Interviewer: We start with a 79-residue minibinder against a DUF559 domain-containing protein from Herpetosiphon.

Target: MDRLQIPYHLAQKIQAIAQTFRKVATPSEALLWEAIRGRKLDGRKFRRQHPIGSFIVDFICIEEMLIVEVDGAIHSDQYEADAERQALLECLGYRVLRLTADSVEHDLPNALAAIQGMWCI

Starting design: SEEEVYRELIQFLRGASRRVIDLIEEKGDPDDVENKIDILREIFRELFEYLESKGLKELAKEVQDELKRFLEEVKRKLQ

Predicted starting complex, target first:
């Protein structure tokens, strides 16, 4: 791939948007999205499968600088990559709330309350 | 060649634009559509500015024309 001549940040954005067309939402992600899309959670605008750097985050509310990740399965062999991802997002100023898939699927009101507890404004 | 790379990027953006238009026609989630439009517009703008900075006027114009076509099609489909 002969892409040496374009800025790195542009190359990252191109790779990220290509990935968004391939990504399939898990059942828990679809359930949470339905509850928060369209500003339904306290008027906050969420975007899903949003690229930041080389990563795609599950949900983001830019006005609150809040990322919400629904944890389907974090493999132990991926711990260092997850730590680098977390550090980058926090370095950019985002707070990251991790929810379990189980909590979203079986206790959605409590999962939404956890998100609401993260509001800064 | 360098020019061949830039033309491949323009073709990619054309394809991505088509995918967004398809999503609109399939009645995709409006927030997902808006997000993809925002991201694509940023990519078009950055590529245009980069090609202009390299003095590649014809390629930069191709990018600008493609963005214009994309946004016009989006407007038509969302009316």
């Amino acid at each position: 791939m002969d892409r040496l001549q374009i800025p790195y940040h542009l190359a990252q954005k191109i790779q990220a948007i290509a990935q968004t067309f391939r990504k399939v939402a898990t059942p828990s992600e679809a359930l949470l999205w339905e509850a928060i899309r369209g500003r339904k959670l306290d008027g906050r605008k969420f975007r899903r499968q949003h690229p930041i750097g080389s990563f795609i985050v599950d949900f983001i509310c830019i006005e609150e600088m809040l990322i919400v990740e629904v944890d389907g399965a974090i493999h132990s062999d991926q711990y260092e990559a997850d730590a680098e991802r977390q550090a980058l997002l926090e370095c950019l100023g985002y707070r990251v709330l991790r929810l379990t898939a189980d909590s979203v699927e079986h206790d959605l009101p409590n999962a939404l309350a956890a998100i609401q507890g993260m509001w800064c404004i | 060649s360098e020019e061949e790379v830039y033309r491949e990027l323009i073709q990619f953006l054309r394809g991505a634009s088509r995918r967004v238009i398809d999503l609109i026609e399939e009645k995709g989630d409006p927030d997902d559509v808006e997000n993809k439009i925002d991201i694509l517009r940023e990519i078009f703008r950055e590529l245009f500015e980069y090609l202009e900075s390299k003095g590649l006027k014809e390629l930069a114009k191709e990018v600008q024309d493609e963005l214009k076509r994309f946004l016009e099609e989006v407007k038509r489909k969302l009316q």

How does it sit?

Designer: Its first two helices cover a largely hydrophobic strip of the target, including Leu10, Ile14, Ile17 and Phe21. An acidic stretch, from the loop into helix 2, meets the target's Trp33, Lys45, Arg47 and Arg48. All structures and outcomes here are model predictions, untested by experiment.

Interviewer: What does K36F do?

Designer: Predicted affinity falls. The binder's Lys36, on helix 2, rests against the target's Phe21. An aromatic partner sounds suitable, but the variant cannot be placed reliably, perhaps because a rigid ring fits less easily than a flexible chain.

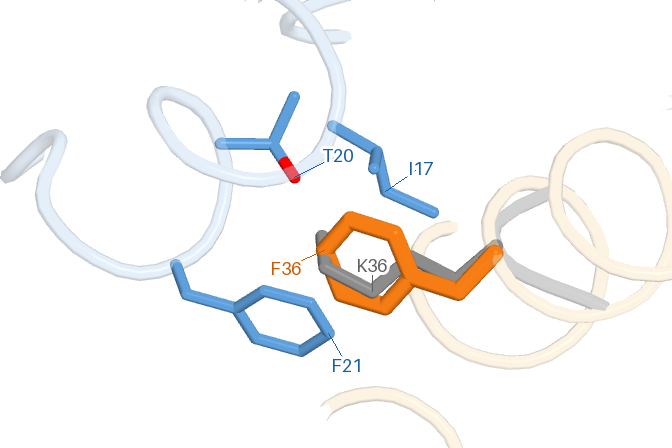
K36F overlaid on the earlier pose near the target's Ile17, Thr20 and Phe21, with the old side chain gray, the new orange and target residues blue. Here and below, any dashes link polar atoms that lie close in one sampled model; the description keeps to bonds found in a majority of the models.

Interviewer: And R19Q, D29S and N35K together?

Designer: That is a far poorer predicted binder. Originally, Arg19 lies against the target's Phe21, Asp29 hydrogen-bonds to its Trp33, and Asn35 to its Arg47 and His50. The variant's pose is uncertain. Lysine beside Arg47 could be repelled, but no substitution can be blamed individually.

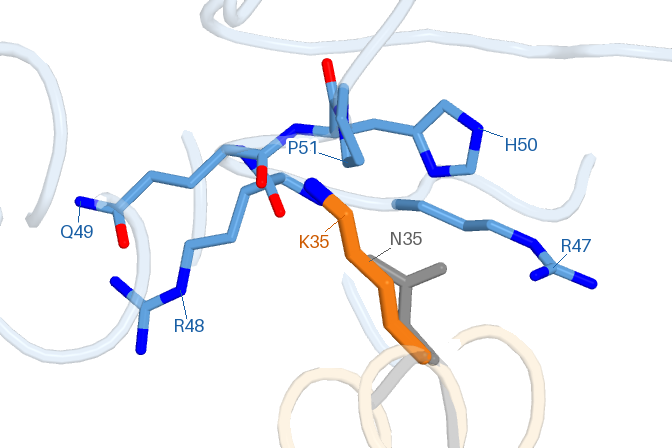
N35K overlaid on the earlier pose, beside the target's Arg47, Arg48 and His50.

Interviewer: What about E46R, on helix 2?

Designer: It is predicted to diminish binding. Glu46 touches the target's Leu10 and forms a salt bridge with its Lys13. Arginine gives no dependable pose, plausibly because attraction becomes repulsion.

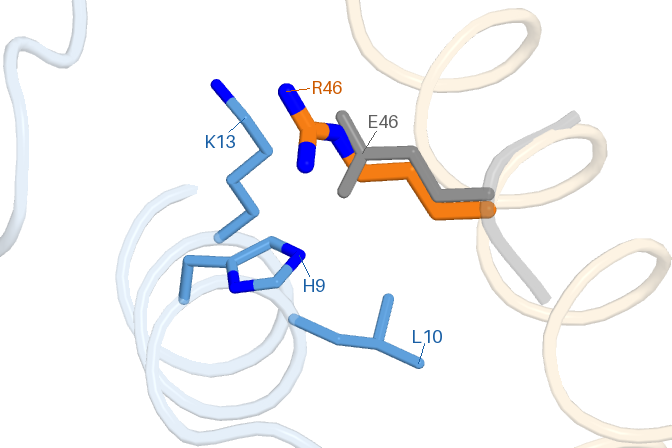
E46R near the target's His9, Leu10 and Lys13.

Interviewer: K68M, on helix 3?

Designer: The prediction is essentially unchanged. Neither side chain keeps contact with the target, so the starting design remains the running best.

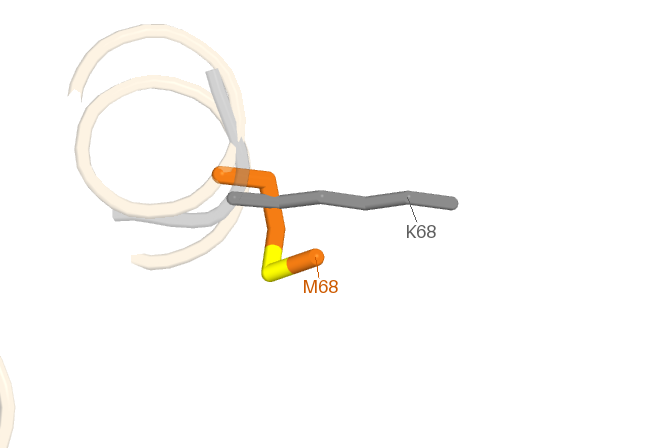
K68M, with no target residue close enough to draw.

Interviewer: How does A16E fare, on helix 1?

Designer: It comes out about level. Ala16 only grazes the target's Phe21, whereas glutamate reaches Ile17 and Phe21 and pairs with Arg22. However, the binder's Arg19 leaves Phe21 and sits near the like-charged Arg22, so gains and losses may cancel.

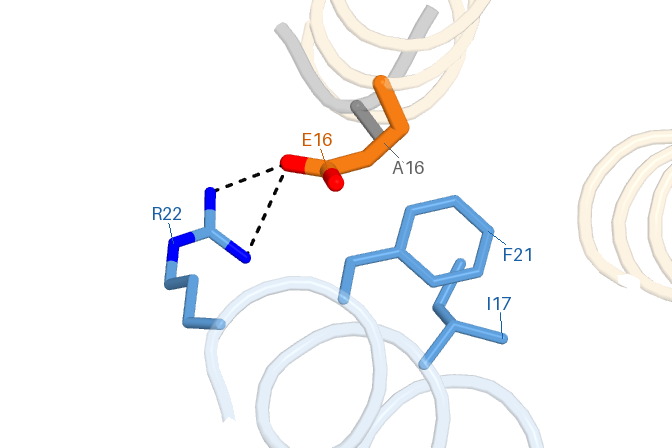
A16E with the target's Ile17, Phe21 and Arg22.

Interviewer: And shortening an acid with E42D?

Designer: Predicted affinity holds steady. Aspartate loses Glu42's salt bridge to the target's Lys13, while the binder's Glu46 gains a hydrogen bond to the target's His9. The lost bridge seems dispensable.

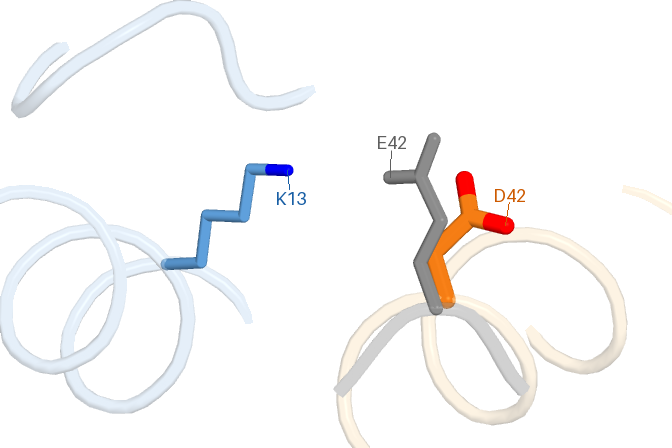
E42D beside the target's Lys13.

Interviewer: What happens with D29V, in the loop?

Designer: The variant is inferior by the score, and its placement is unclear. Asp29 both packs against and hydrogen-bonds to the target's Trp33. Valine's side chain cannot make that bond, which suggests that packing alone is insufficient here.

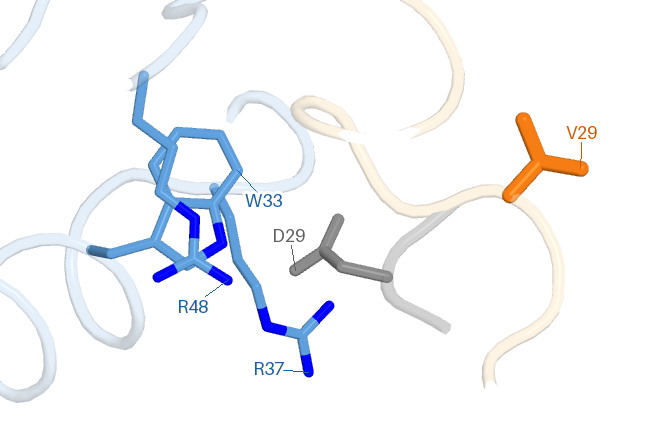
D29V overlaid on the earlier pose, near the target's Trp33, Arg37 and Arg48.

Interviewer: R19K?

Designer: It makes no real difference to the prediction. Lysine keeps the positive charge and leans on the target's Phe21 as arginine does.

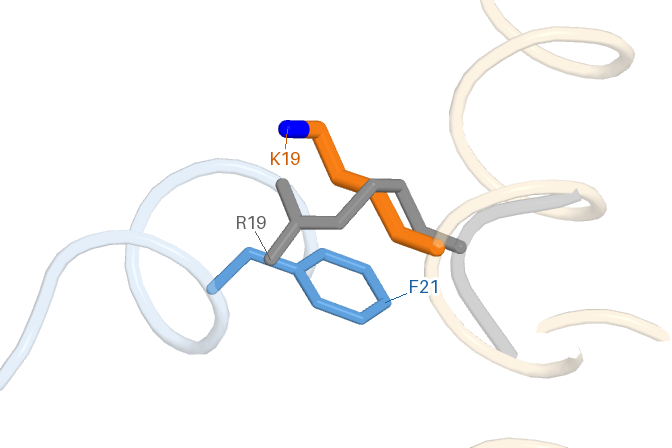
R19K against the target's Phe21.

Interviewer: Suppose R19D, N35H and K36F are combined.

Designer: Predicted affinity falls sharply, and no trustworthy pose emerges. The substitutions replace residues that contact the target's Phe21, Arg47 and His50. K36F is unfavorable alone, but the others' shares are unknown. We still have the starting design.

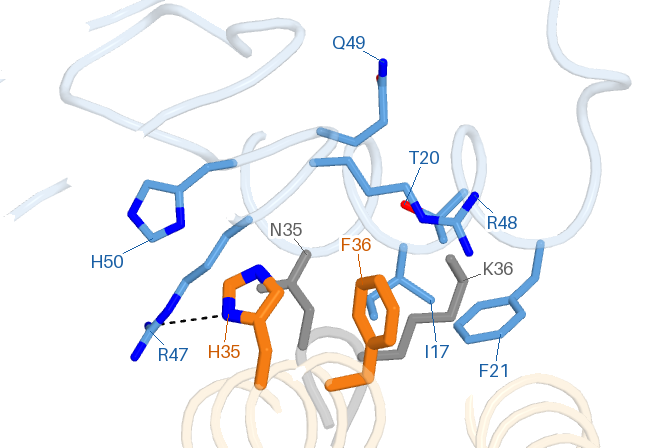
N35H and K36F near the target's Phe21, Arg47 and His50.

Interviewer: How about E46I?

Designer: It comes out far behind in the prediction, without a settled pose. Isoleucine might suit the target's Leu10, but cannot replace the salt bridge to Lys13. Together with the arginine result, this suggests that the negative charge matters.

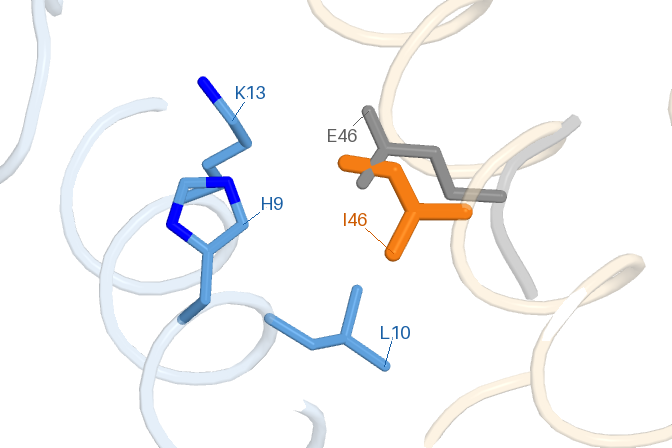
E46I near the target's His9, Leu10 and Lys13.

Interviewer: What do L9E, R19E and Y50V do together?

Designer: Predicted affinity rises, and this becomes the running best. Position 9 trades the target's Ile6 for Ala11 and Ile14. Glu19 stays on Phe21 and adds a salt bridge to Arg22. Tyr50 packs along the target's Gln5 to Pro7 and hydrogen-bonds to the backbone there, whereas valine merely brushes Ile6 and Leu10. The binder's Leu13 also gains contact with Ile14. Matching Arg22's charge may help, but the credit belongs to the set.

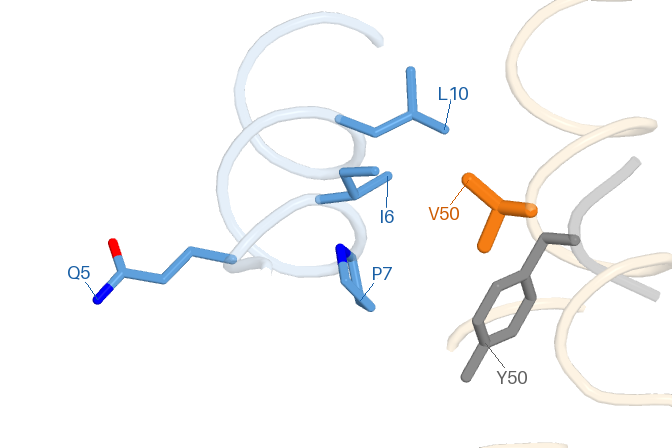
Y50V with the target's Gln5, Ile6, Pro7 and Leu10.

Interviewer: From there, F12L?

Designer: It is a better predicted binder, and is carried forward. On helix 1, leucine touches the target's Ile14, Gln15 and Ala18, just as phenylalanine does. The smaller hydrophobic group may fit more comfortably, though the contacts don't explain the gain.

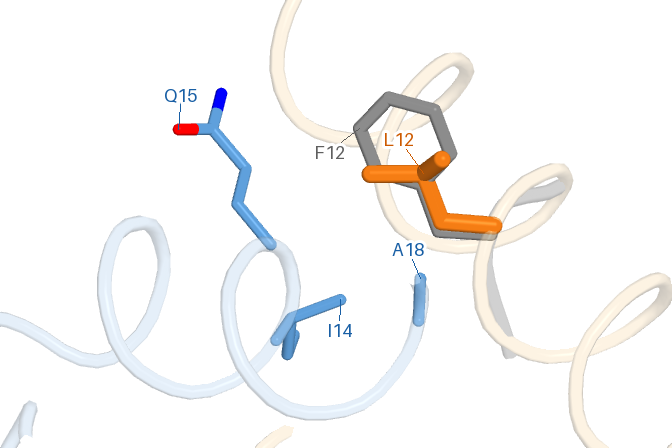
F12L against the target's Ile14, Gln15 and Ala18.

Interviewer: What about A16Q?

Designer: Predicted affinity falls. Ala16 now sits on the target's Phe21, and glutamine adds Ile17 and Ala18. Yet the binder's Leu12 loses Gln15, Glu19 loses Phe21, and Asp32 loses Arg48. The longer chain may displace its neighbors without the compensating salt bridge that glutamate makes.

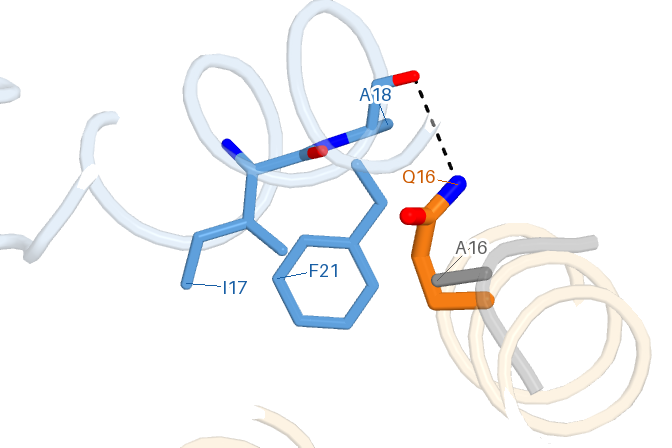
A16Q with the target's Ile17, Ala18 and Phe21.

Interviewer: And I43S, on helix 2?

Designer: It is predicted to boost binding, so serine joins the running best. Ile43 packs against the target's Lys13, Ile14 and Ile17, while serine only skims Lys13 and Ile17. The binder's Glu42 regains its salt bridge to Lys13, lost in the variant that introduced Glu19. Giving up hydrophobic contact usually costs something, but less bulk may let the helix settle better.

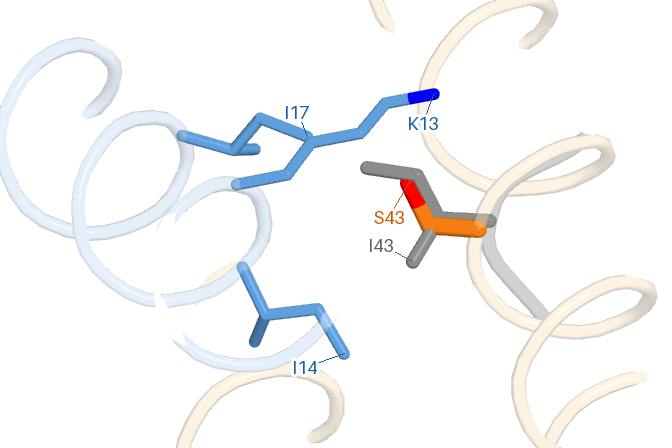
I43S near the target's Lys13, Ile14 and Ile17.

Interviewer: How do E8S, A16D and L47I fare as a group?

Designer: They are far inferior by the score. Position 8 stays clear of the target, and position 47 keeps touching Leu10. Asp16 adds Ala18 to its contact with Phe21, and the binder's Lys36 gains a hydrogen bond to Thr20. But Ile39 and Leu40 on the binder lose Phe21, and Glu19 loses its packing on Arg22. Disruption around Phe21 is a plausible cause, though no substitution is isolated.

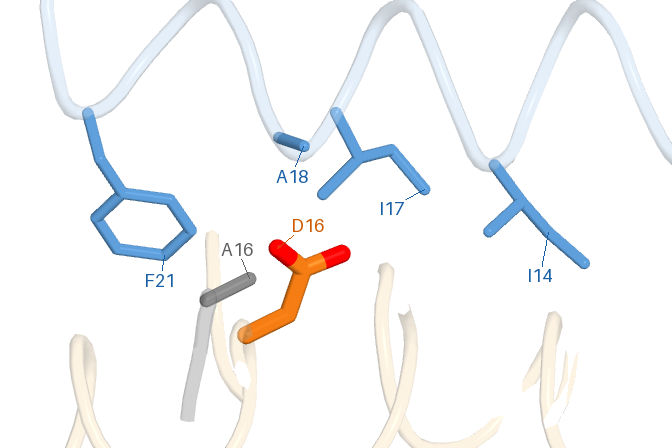
A16D with the target's Ile14, Ile17, Ala18 and Phe21.

Interviewer: What does A16Q do with Ser43 in place?

Designer: Here it gives a much poorer predicted binder. Glutamine keeps Phe21, touches Ala18 and hydrogen-bonds to the target's backbone at Ile14. Meanwhile the binder's Leu12 loses Ala18, Leu40 loses Phe21, and Glu42 loses its bridge to Lys13. Again, the new contacts seem to come at the expense of others.

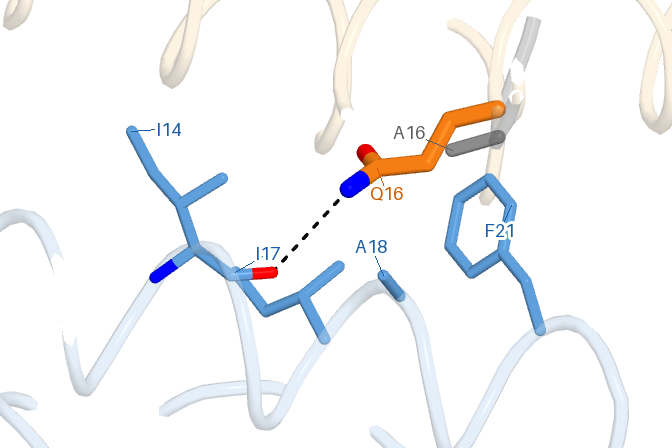
A16Q with the target's Ile14, Ile17, Ala18 and Phe21.

Interviewer: E52R, on helix 2?

Designer: Predicted affinity barely moves, and Glu52 stays. Neither residue has a lasting target contact. The bridge from the binder's Glu42 to Lys13 disappears, again with no evident cost.

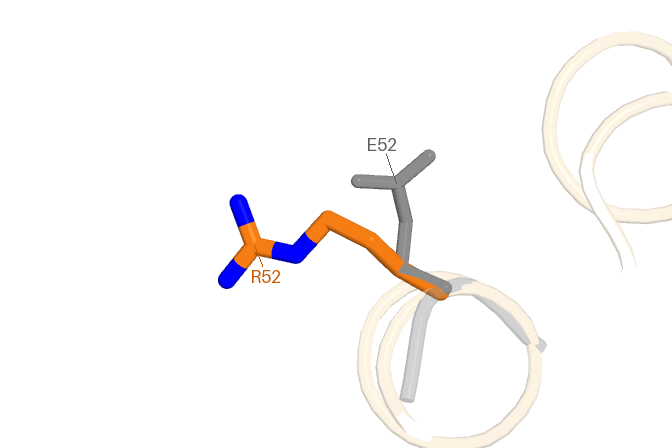
E52R, with no target residue near enough to show.

Interviewer: And E9L, K36F and V50F together?

Designer: They are predicted to diminish binding greatly. Leu9 keeps the target's Ala11 and Ile14, Phe36 touches Thr20 as well as Phe21, and position 50 shifts from Leu10 to Pro7. Elsewhere, the binder's Asp38 loses its salt bridge to Arg47, Ile39 loses Phe21, and Glu19 loses its packing on Arg22. The rings may crowd the interface, but their effects cannot be separated.

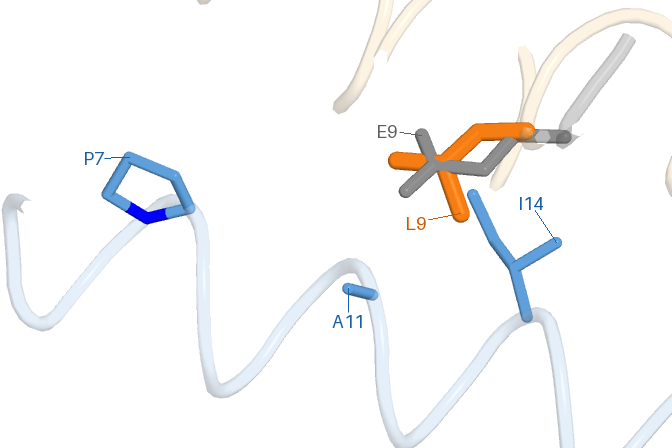
E9L near the target's Pro7, Ala11 and Ile14.

Interviewer: Which design is best overall?

Designer: The one carrying L9E, F12L, R19E, I43S and Y50V. It comes out far ahead of the start in the prediction, with a confidently modelled interface.

Final design: SEEEVYREEIQLLRGASREVIDLIEEKGDPDDVENKIDILRESFRELFEVLESKGLKELAKEVQDELKRFLEEVKRKLQ

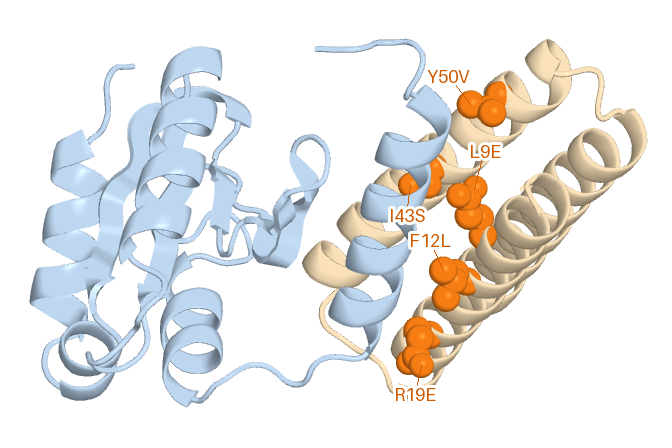
The final complex, with the target pale blue, the binder pale orange and side chains that differ from the start as orange spheres.

Interviewer: So what does this target want from a binder?

Designer: The predictions favor modest side chains along its hydrophobic strip. The binder's Leu12 and Leu13 cover Ile14, while Leu47 and Val50 cover Leu10. Ala16, Val20, Lys36, Ile39 and Leu40 surround the target's Phe21. Leucine is preferred to phenylalanine at 12, and serine to isoleucine at 43. Glu9, Glu19 and Val50 are supported only as a set.

They also favor acids facing the target's positive residues: Glu46 for Lys13, and Asp29 for Arg37 and the hydrogen bond to Trp33. The binder's Asp32, Glu34 and Asp38 pair with Arg48, Lys45 and Arg47, and Asn35 hydrogen-bonds to His50, though none of these is varied alone.

The predictions argue against glutamine at 16, phenylalanine at 36, valine at 29 and giving up the acid at 46. On this target, extra contacts from a larger side chain can cost more than they bring.